User: What surface does this antibody Fv cover on its target, a bacterial DUF503 domain-containing protein?

Target: MFIYCLEIHLALPCFSLKEKRGIVKSITGRARNRFNVSCAEVARQDNPRVAVLGFVTISPDKGLARTALERVEDWIYEEWPDVEITGEDISLV

Starting design: VH: EVQLVESGGGLVQPGGSLRLSCAASGYTFTDYYINWVRQAPGKGLEWVGWIDSGTGTPTYAADFKRRFTFSLDTSKSTAYLQMNSLRAEDTAVYYCAKNQGKRSPALLGLDVWGQGTLVTVSS VL: DIQLTQSPSSLSASVGDRVTITCSASQDIVFFLNWYQQKPGKAPKVLIYFANRLQSGVPSRFSGSGSGTDFTLTISSLQPEDFATYYCQQTDSLPLTFGQGTKVEIK

Here is the predicted structure of the unmutated complex.
Amino acid sequence: MFIYCLEIHLALPCFSLKEKRGIVKSITGRARNRFNVSCAEVARQDNPRVAVLGFVTISPDKGLARTALERVEDWIYEEWPDVEITGEDISLV
Amino acid sequence: EVQLVESGGGLVQPGGSLRLSCAASGYTFTDYYINWVRQAPGKGLEWVGWIDSGTGTPTYAADFKRRFTFSLDTSKSTAYLQMNSLRAEDTAVYYCAKNQGKRSPALLGLDVWGQGTLVTVSS
Amino acid sequence: DIQLTQSPSSLSASVGDRVTITCSASQDIVFFLNWYQQKPGKAPKVLIYFANRLQSGVPSRFSGSGSGTDFTLTISSLQPEDFATYYCQQTDSLPLTFGQGTKVEIK
Repeated sequence: MFIYCLEIHLALPCFSLKEKRGIVKSITGRARNRFNVSCAEVARQDNPRVAVLGFVTISPDKGLARTALERVEDWIYEEWPDVEITGEDISLV
Repeated sequence: EVQLVESGGGLVQPGGSLRLSCAASGYTFTDYYINWVRQAPGKGLEWVGWIDSGTGTPTYAADFKRRFTFSLDTSKSTAYLQMNSLRAEDTAVYYCAKNQGKRSPALLGLDVWGQGTLVTVSS
Repeated sequence: DIQLTQSPSSLSASVGDRVTITCSASQDIVFFLNWYQQKPGKAPKVLIYFANRLQSGVPSRFSGSGSGTDFTLTISSLQPEDFATYYCQQTDSLPLTFGQGTKVEIK
């Protein structure tokens, strides 16, 4: 079995932690409902201008695991046009 | 062609008022913010504030919020800067500028600027 | 308010020179820094956003680097049209603020 992790870095259109929490909860909550992933904000929690989100998935197939995480990244790009993806890394755990 | 054109600058006495206009064309006005930036003669750039063209919600730098008011006429794709109680130190070229990213005014730079309009406050 | 301090305040250079300008922020601004060029009598023009991303239509001799508090604009080979004043701007925190400017003059 293979476990893959996506680490995605975002620049956010907000200046308060209250606004950031809403955006992050929306992304992570909807991702859990739409994809077979576990996810959370994993760094920079005290900065309202950025977020670092982690997503993990498990599969018997490396290609399928990686593709699933690429679909999460594409979905964020499409569904939050006012959020900028500033970095991404997909790696085998 | 995306374009911003300021107008309404001129000579005004201290304590006077003046309204500047920023006419926008070539893009969906309500998708972006309009920033106001000023530059005193021979000096650097100073951010006055911005207005969300979609909601009409303004944000001002602290030094301006008591005397300056932003507004919009979305049917004309135009933003306004109302300046009251003008002082000599308000003498500057006033620019309007559009943010690059849709609804993301602080993420990216100001990619389109008007030519500027000069406001001179002098007795 | 975040203060941006540019260095140097002015410089003289020749066509073909490598020019570097620094911008130091009074606090961590991550990568939320832009660079603008302004010629006399003209509006500023954005060159670089997010510290190191080149604006569309800007020549590749311009580059940006840095993160946190210390940032650099580099012109790899100065051209006649590059004699101008350069400003950094932060977008991490309200109010948005600019550096004091760096004037690049012909030697």

Model: It covers a patch of strands and the adjoining loops. Every structure and outcome here is a computed view of the interface, with no laboratory measurement behind it. HC and LC mark the binder's heavy and light chains, each numbered sequentially.

On the strands, LC F31, F32 and F50 gather around target A11, while HC L107 lies across target A11, L12 and P13. In the loops, target F15 meets HC W50 and LC L94, and target R49 hydrogen-bonds to the backbone of LC T91 and D92. Salt bridges join LC D28 to target R44 and LC R53 to target E84.

User: Does LC S93N bring about stronger predicted binding than the starting design's?

Model: No, predicted binding weakens. Serine and asparagine at this CDR-L3 position both only graze target F15, so the contacts leave the loss unexplained.

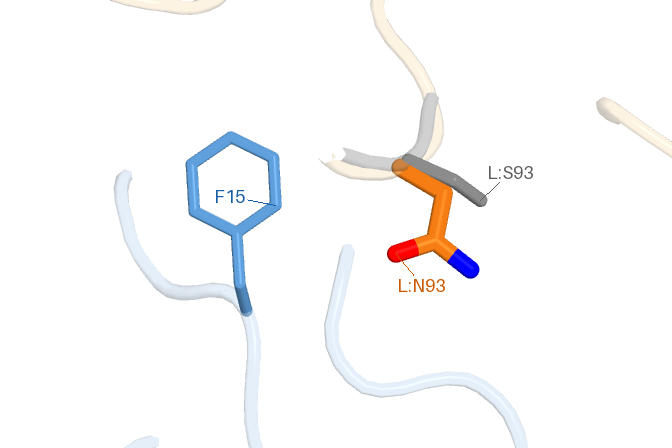
LC S93N beside target F15, with the old side chain gray, the new one orange and the target residue blue. The close-ups each come from a single predicted structure, whose polar contacts are dashed; the text counts only contacts that most of the models share.

User: Rank HC A106G against the running best: which is predicted to bind more strongly?

Model: Neither; they look equivalent. The CDR-H3 alanine brushes target F15 and R49, whereas glycine makes a backbone hydrogen bond to that arginine. Added flexibility may offset the bond, and alanine stays.

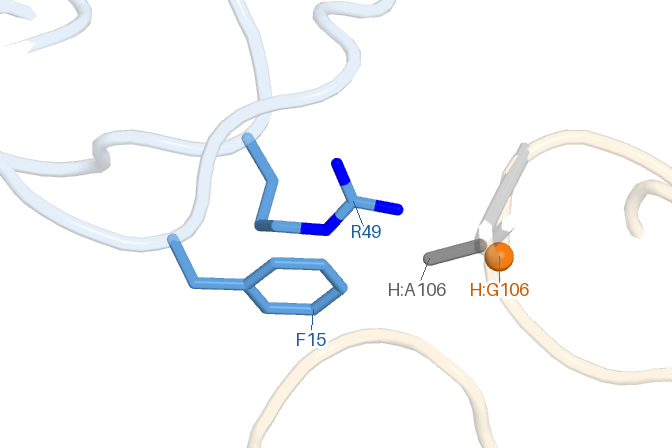
HC A106G with target F15 and R49.

User: Would LC F50W help or hurt the interaction?

Model: Neither, really, in the prediction. Either ring in CDR-L2 rests against target A11, E84 and T86. With tryptophan, LC F31 loses target A11 and LC R53 loses its salt bridge, so the larger ring seems to fit while disturbing its neighbors. Phenylalanine stays.

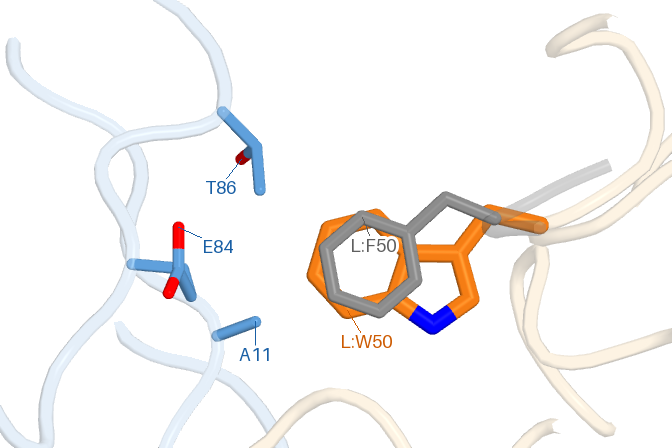
LC F50W with target A11, E84 and T86.

User: Does LC L96F strengthen predicted binding?

Model: Yes, stronger binding is expected, and this becomes the running best. The CDR-L3 leucine has no lasting contact with the target, but phenylalanine reaches target F15. It probably extends the hydrophobic pocket that HC W50 and LC L94 form around that ring.

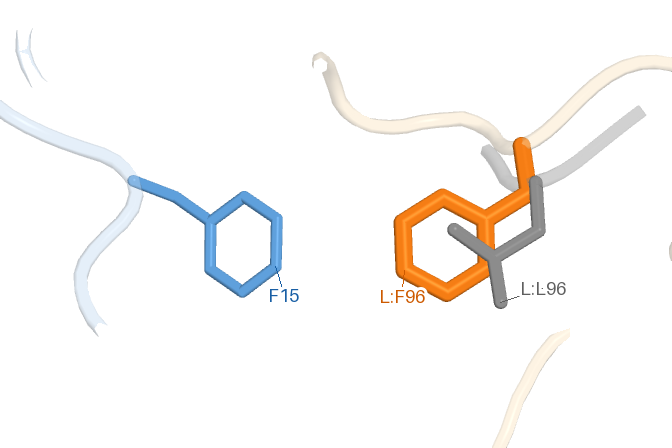
LC L96F with target F15.

User: Which binds more strongly in the prediction, HC K102R or the running best?

Model: The running best does. The CDR-H3 lysine makes no consistent contact, and arginine only skims target P81 and D82. It gains no salt bridge, though why it does worse is unclear.

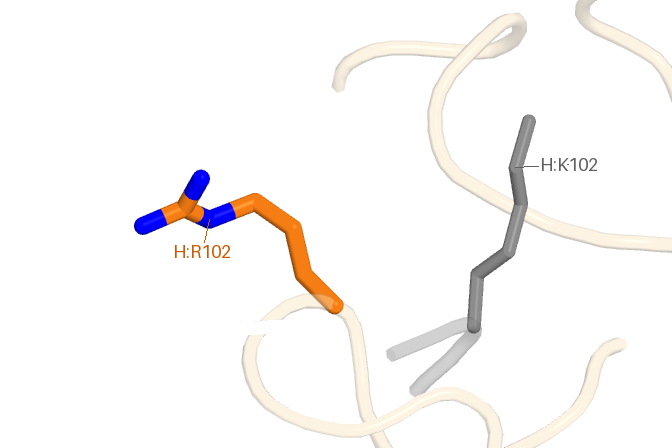
HC K102R, with the old binder laid onto the new pose and no target residue close enough to draw.

User: Would LC V30L help or hurt?

Model: It is predicted to hurt badly. Both side chains sit against target V50 from CDR-L1, so the contacts alone do not explain the drop. The longer leucine may fit poorly in a space suited to compact, beta-branched valine.

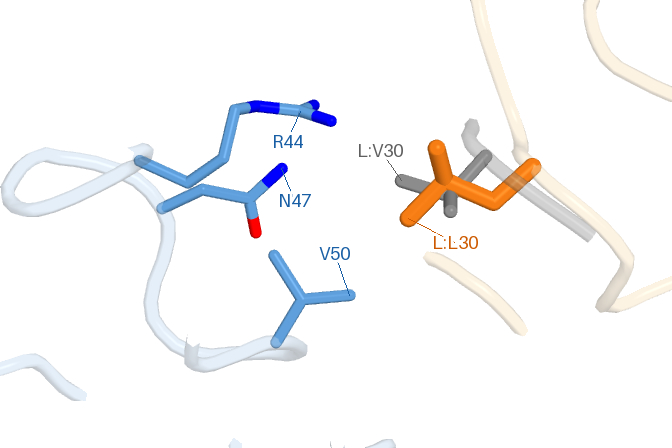
LC V30L with target R44, N47 and V50.

User: Does HC P105I improve on the running best?

Model: No, modelled binding weakens. Proline nestles against target A11, L12, P13 and E84, while isoleucine keeps only P13. The rigid proline ring probably holds CDR-H3 in a shape that matches this surface.

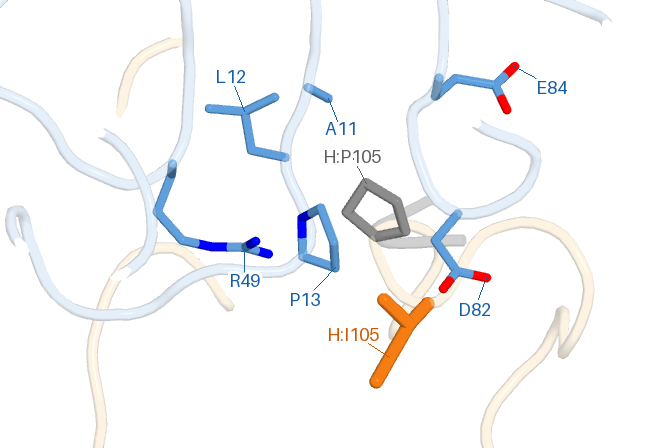
HC P105I with target A11, L12, P13 and E84 among the residues drawn.

User: How does LC F32M rank against the running best?

Model: The running best is predicted to bind far more strongly. The CDR-L1 phenylalanine spans target A11, R49 and V50, and with methionine the binder cannot be placed reliably. A flat ring can lie against both arginine and small hydrophobic groups, which a flexible chain may fail to reproduce.

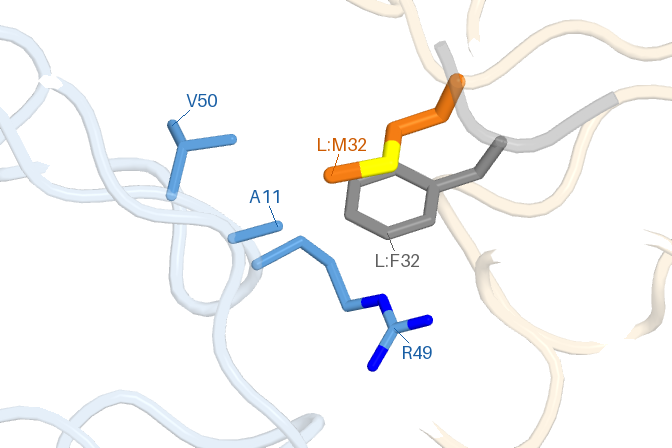
LC F32M with target A11, R49 and V50.

User: Would HC L108W help or hurt the interaction?

Model: Hurt, according to the prediction. The CDR-H3 leucine lightly touches target F15 and R49. Tryptophan settles against target A11 and E84 instead, and HC L107 picks up target P13. The bulky ring may rearrange the loop at a cost that its new contacts do not repay.

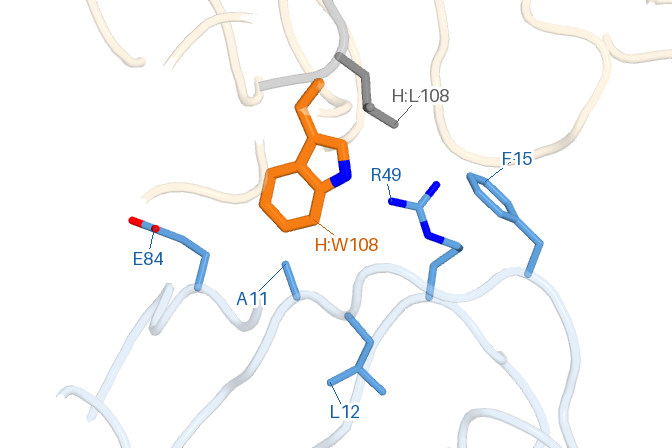
HC L108W with target A11, L12, F15, R49 and E84.

User: Does LC D92R bring about stronger predicted binding?

Model: No, predicted binding weakens sharply. The CDR-L3 aspartate hydrogen-bonds through its backbone to target R49, while the arginine variant has no dependable placement. Repulsion between the neighboring positive charges is a plausible cause.

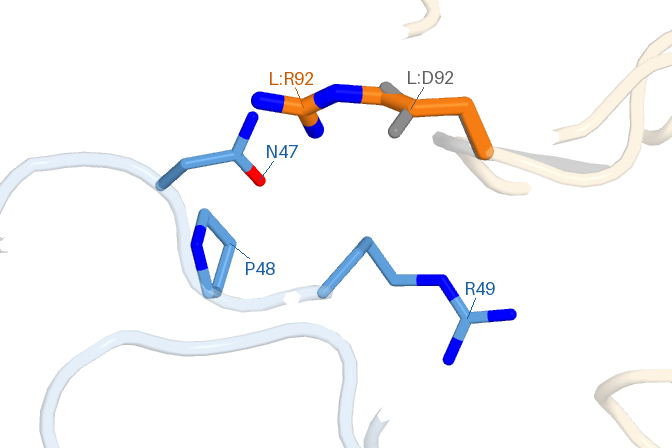
LC D92R with target N47, P48 and R49.

User: Rank HC S104T against the running best.

Model: The running best has the stronger computed binding. Its CDR-H3 serine only brushes target D82 and E84, while threonine presses against D82. HC A106 also gains packing with target F15 and a backbone hydrogen bond to target R49, and HC L107 gains target A11. These additions do not account for the decline.

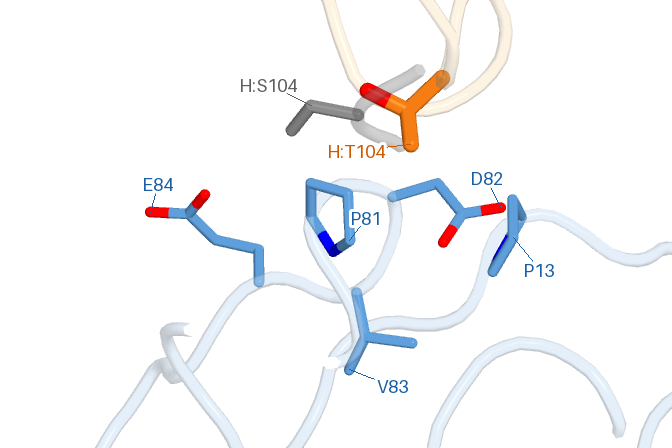
HC S104T with target P13, P81, D82, V83 and E84.

User: Would LC F96Y help or hurt?

Model: It is expected to hurt. Both rings meet target F15, and with tyrosine HC R103 also reaches target Y77 while HC L107 gains target A11 and L12. Since phenylalanine outdoes both leucine and tyrosine, this pocket may prefer a ring without a polar hydroxyl, which is costly to bury.

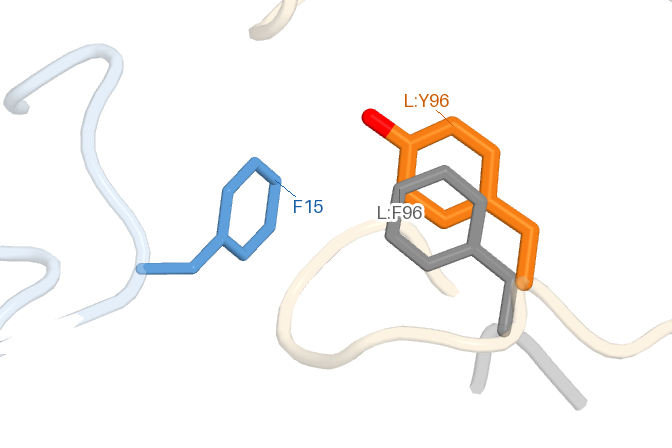
LC F96Y with target F15.

User: Does LC D92Y bring about stronger predicted binding than the running best's?

Model: Yes, predicted binding strengthens, and the edit is carried forward with LC L96F. Tyrosine keeps the backbone hydrogen bond to target R49, lies against target N47 and R49, and hydrogen-bonds to N47. Elsewhere, HC L107 gains target A11 and L12, and LC F31 gains target V50. A neutral ring seems to give this target loop more surface than aspartate does, without arginine's positive charge.

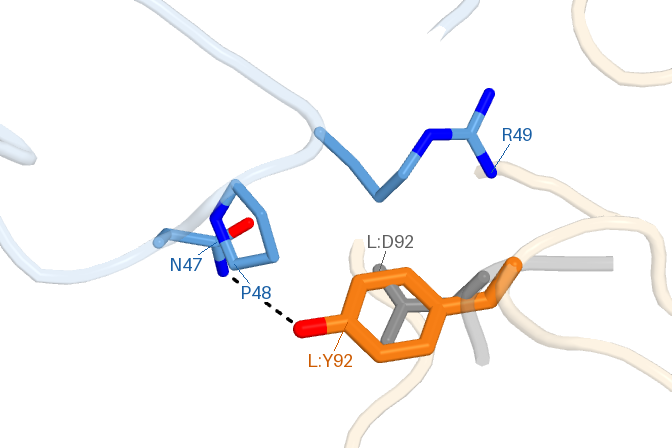
LC D92Y with target N47, P48 and R49.

User: Which ranks higher, LC F32D or the running best?

Model: The running best, by a wide predicted margin. The ring that covers target A11, R49 and V50 is gone, and no trustworthy arrangement of the complex emerges. Aspartate could in principle pair with the arginine, but this trial and the methionine trial both suggest that the site depends on aromatic packing.

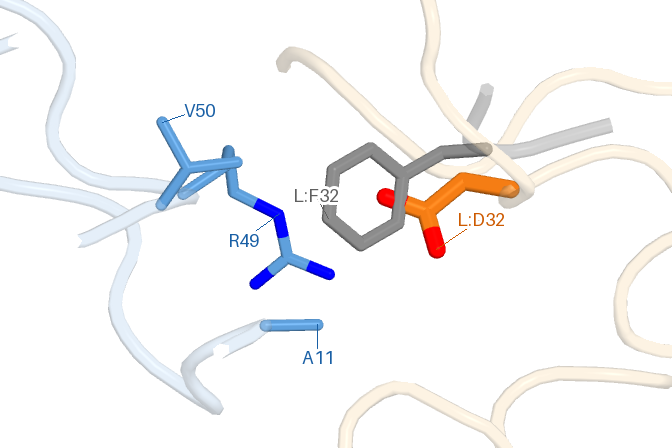
LC F32D with target A11, R49 and V50.

User: Would HC L107I help or hurt?

Model: Neither, really; predicted binding is about level. Leucine covers target A11, L12 and P13, whereas isoleucine leans on target E84. This CDR-H3 position appears to tolerate either shape, and leucine stays.

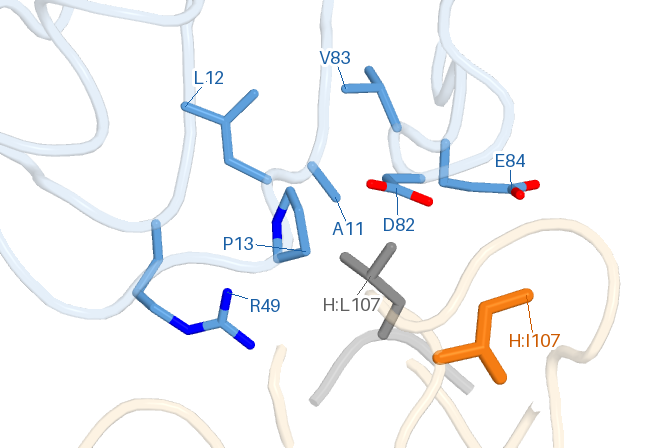
HC L107I with target A11, L12, P13 and E84 among the residues drawn.

User: Does LC F50T strengthen predicted binding?

Model: No, it weakens in the prediction. Phenylalanine reaches target A11, E84 and T86, but threonine holds no stable contact, and HC L107 loses target A11 and L12. Given that tryptophan is tolerated, a large side chain is probably needed to span the gap.

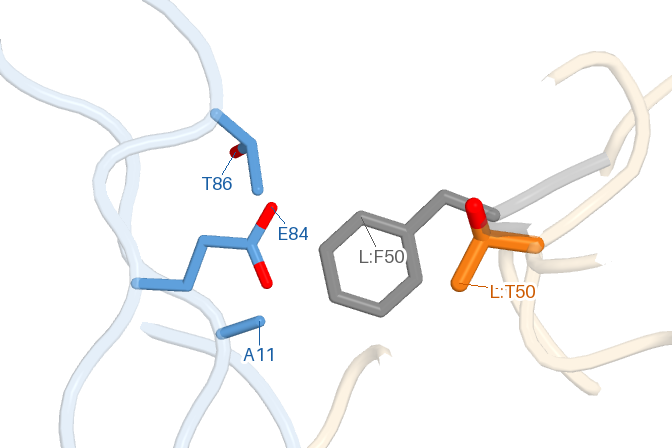
LC F50T with target A11, E84 and T86.

User: Rank LC F31Y against the running best.

Model: The variant appears stronger in the prediction, and the edit is kept. The CDR-L1 phenylalanine rests on target A11, V50 and T86. Tyrosine gives up A11, retains the others and adds a hydrogen bond to T86. HC P105 gains target A11, L12 and P13, while HC L107 loses target A11 and L12 and LC F50 loses target A11. The hydroxyl finding a polar partner probably helps, though the repacking may contribute.

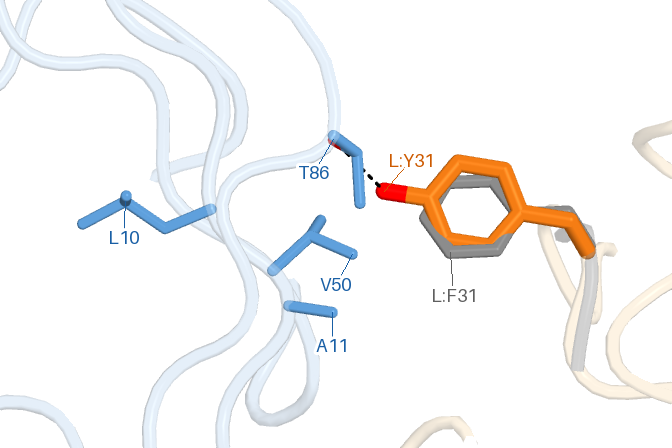
LC F31Y with target L10, A11, V50 and T86.

User: Which design is best overall?

Model: The design carrying LC F31Y/D92Y/L96F, with HC unchanged. It is predicted to bind far more strongly than the start, and its interface is modelled with confidence.

Final design: VH: EVQLVESGGGLVQPGGSLRLSCAASGYTFTDYYINWVRQAPGKGLEWVGWIDSGTGTPTYAADFKRRFTFSLDTSKSTAYLQMNSLRAEDTAVYYCAKNQGKRSPALLGLDVWGQGTLVTVSS VL: DIQLTQSPSSLSASVGDRVTITCSASQDIVYFLNWYQQKPGKAPKVLIYFANRLQSGVPSRFSGSGSGTDFTLTISSLQPEDFATYYCQQTYSLPFTFGQGTKVEIK

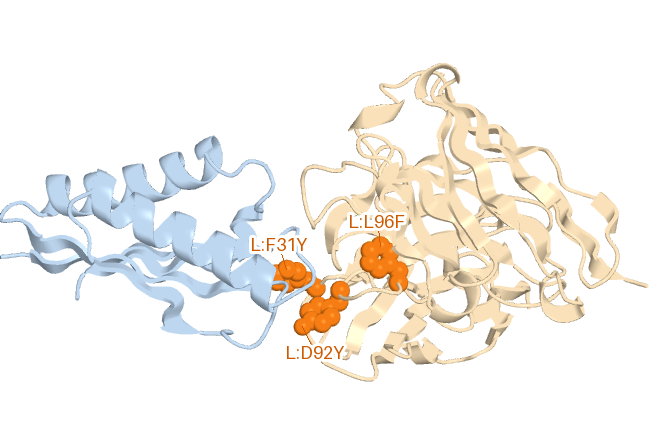
The whole final complex, with the target pale blue, the binder pale orange and the side chains that differ from the start as orange spheres.

User: What does this target want from a binder?

Model: The predictions favor LC aromatics matched to their surroundings. Phenylalanine suits LC 32, over target A11, R49 and V50, and LC 96, where it joins HC W50 and LC L94 around target F15. Tyrosine suits places with a hydrogen-bond partner: LC 31 by target T86 and LC 92 by target N47. LC 50 does best with a large ring.

They also favor keeping compact LC V30 against target V50 and rigid HC P105 across target A11, L12, P13 and E84. The salt bridges from LC D28 and R53 to target R44 and E84 are present in the best design, although no trial edits those positions.

The changes to avoid most are removing the ring at LC 32, lengthening LC 30 to leucine and placing arginine at LC 92 beside target R49. The predictions also disfavor a hydroxyl on the LC 96 ring and the larger side chains tried at LC 93 and HC 102, 104 and 108, even where they add contacts.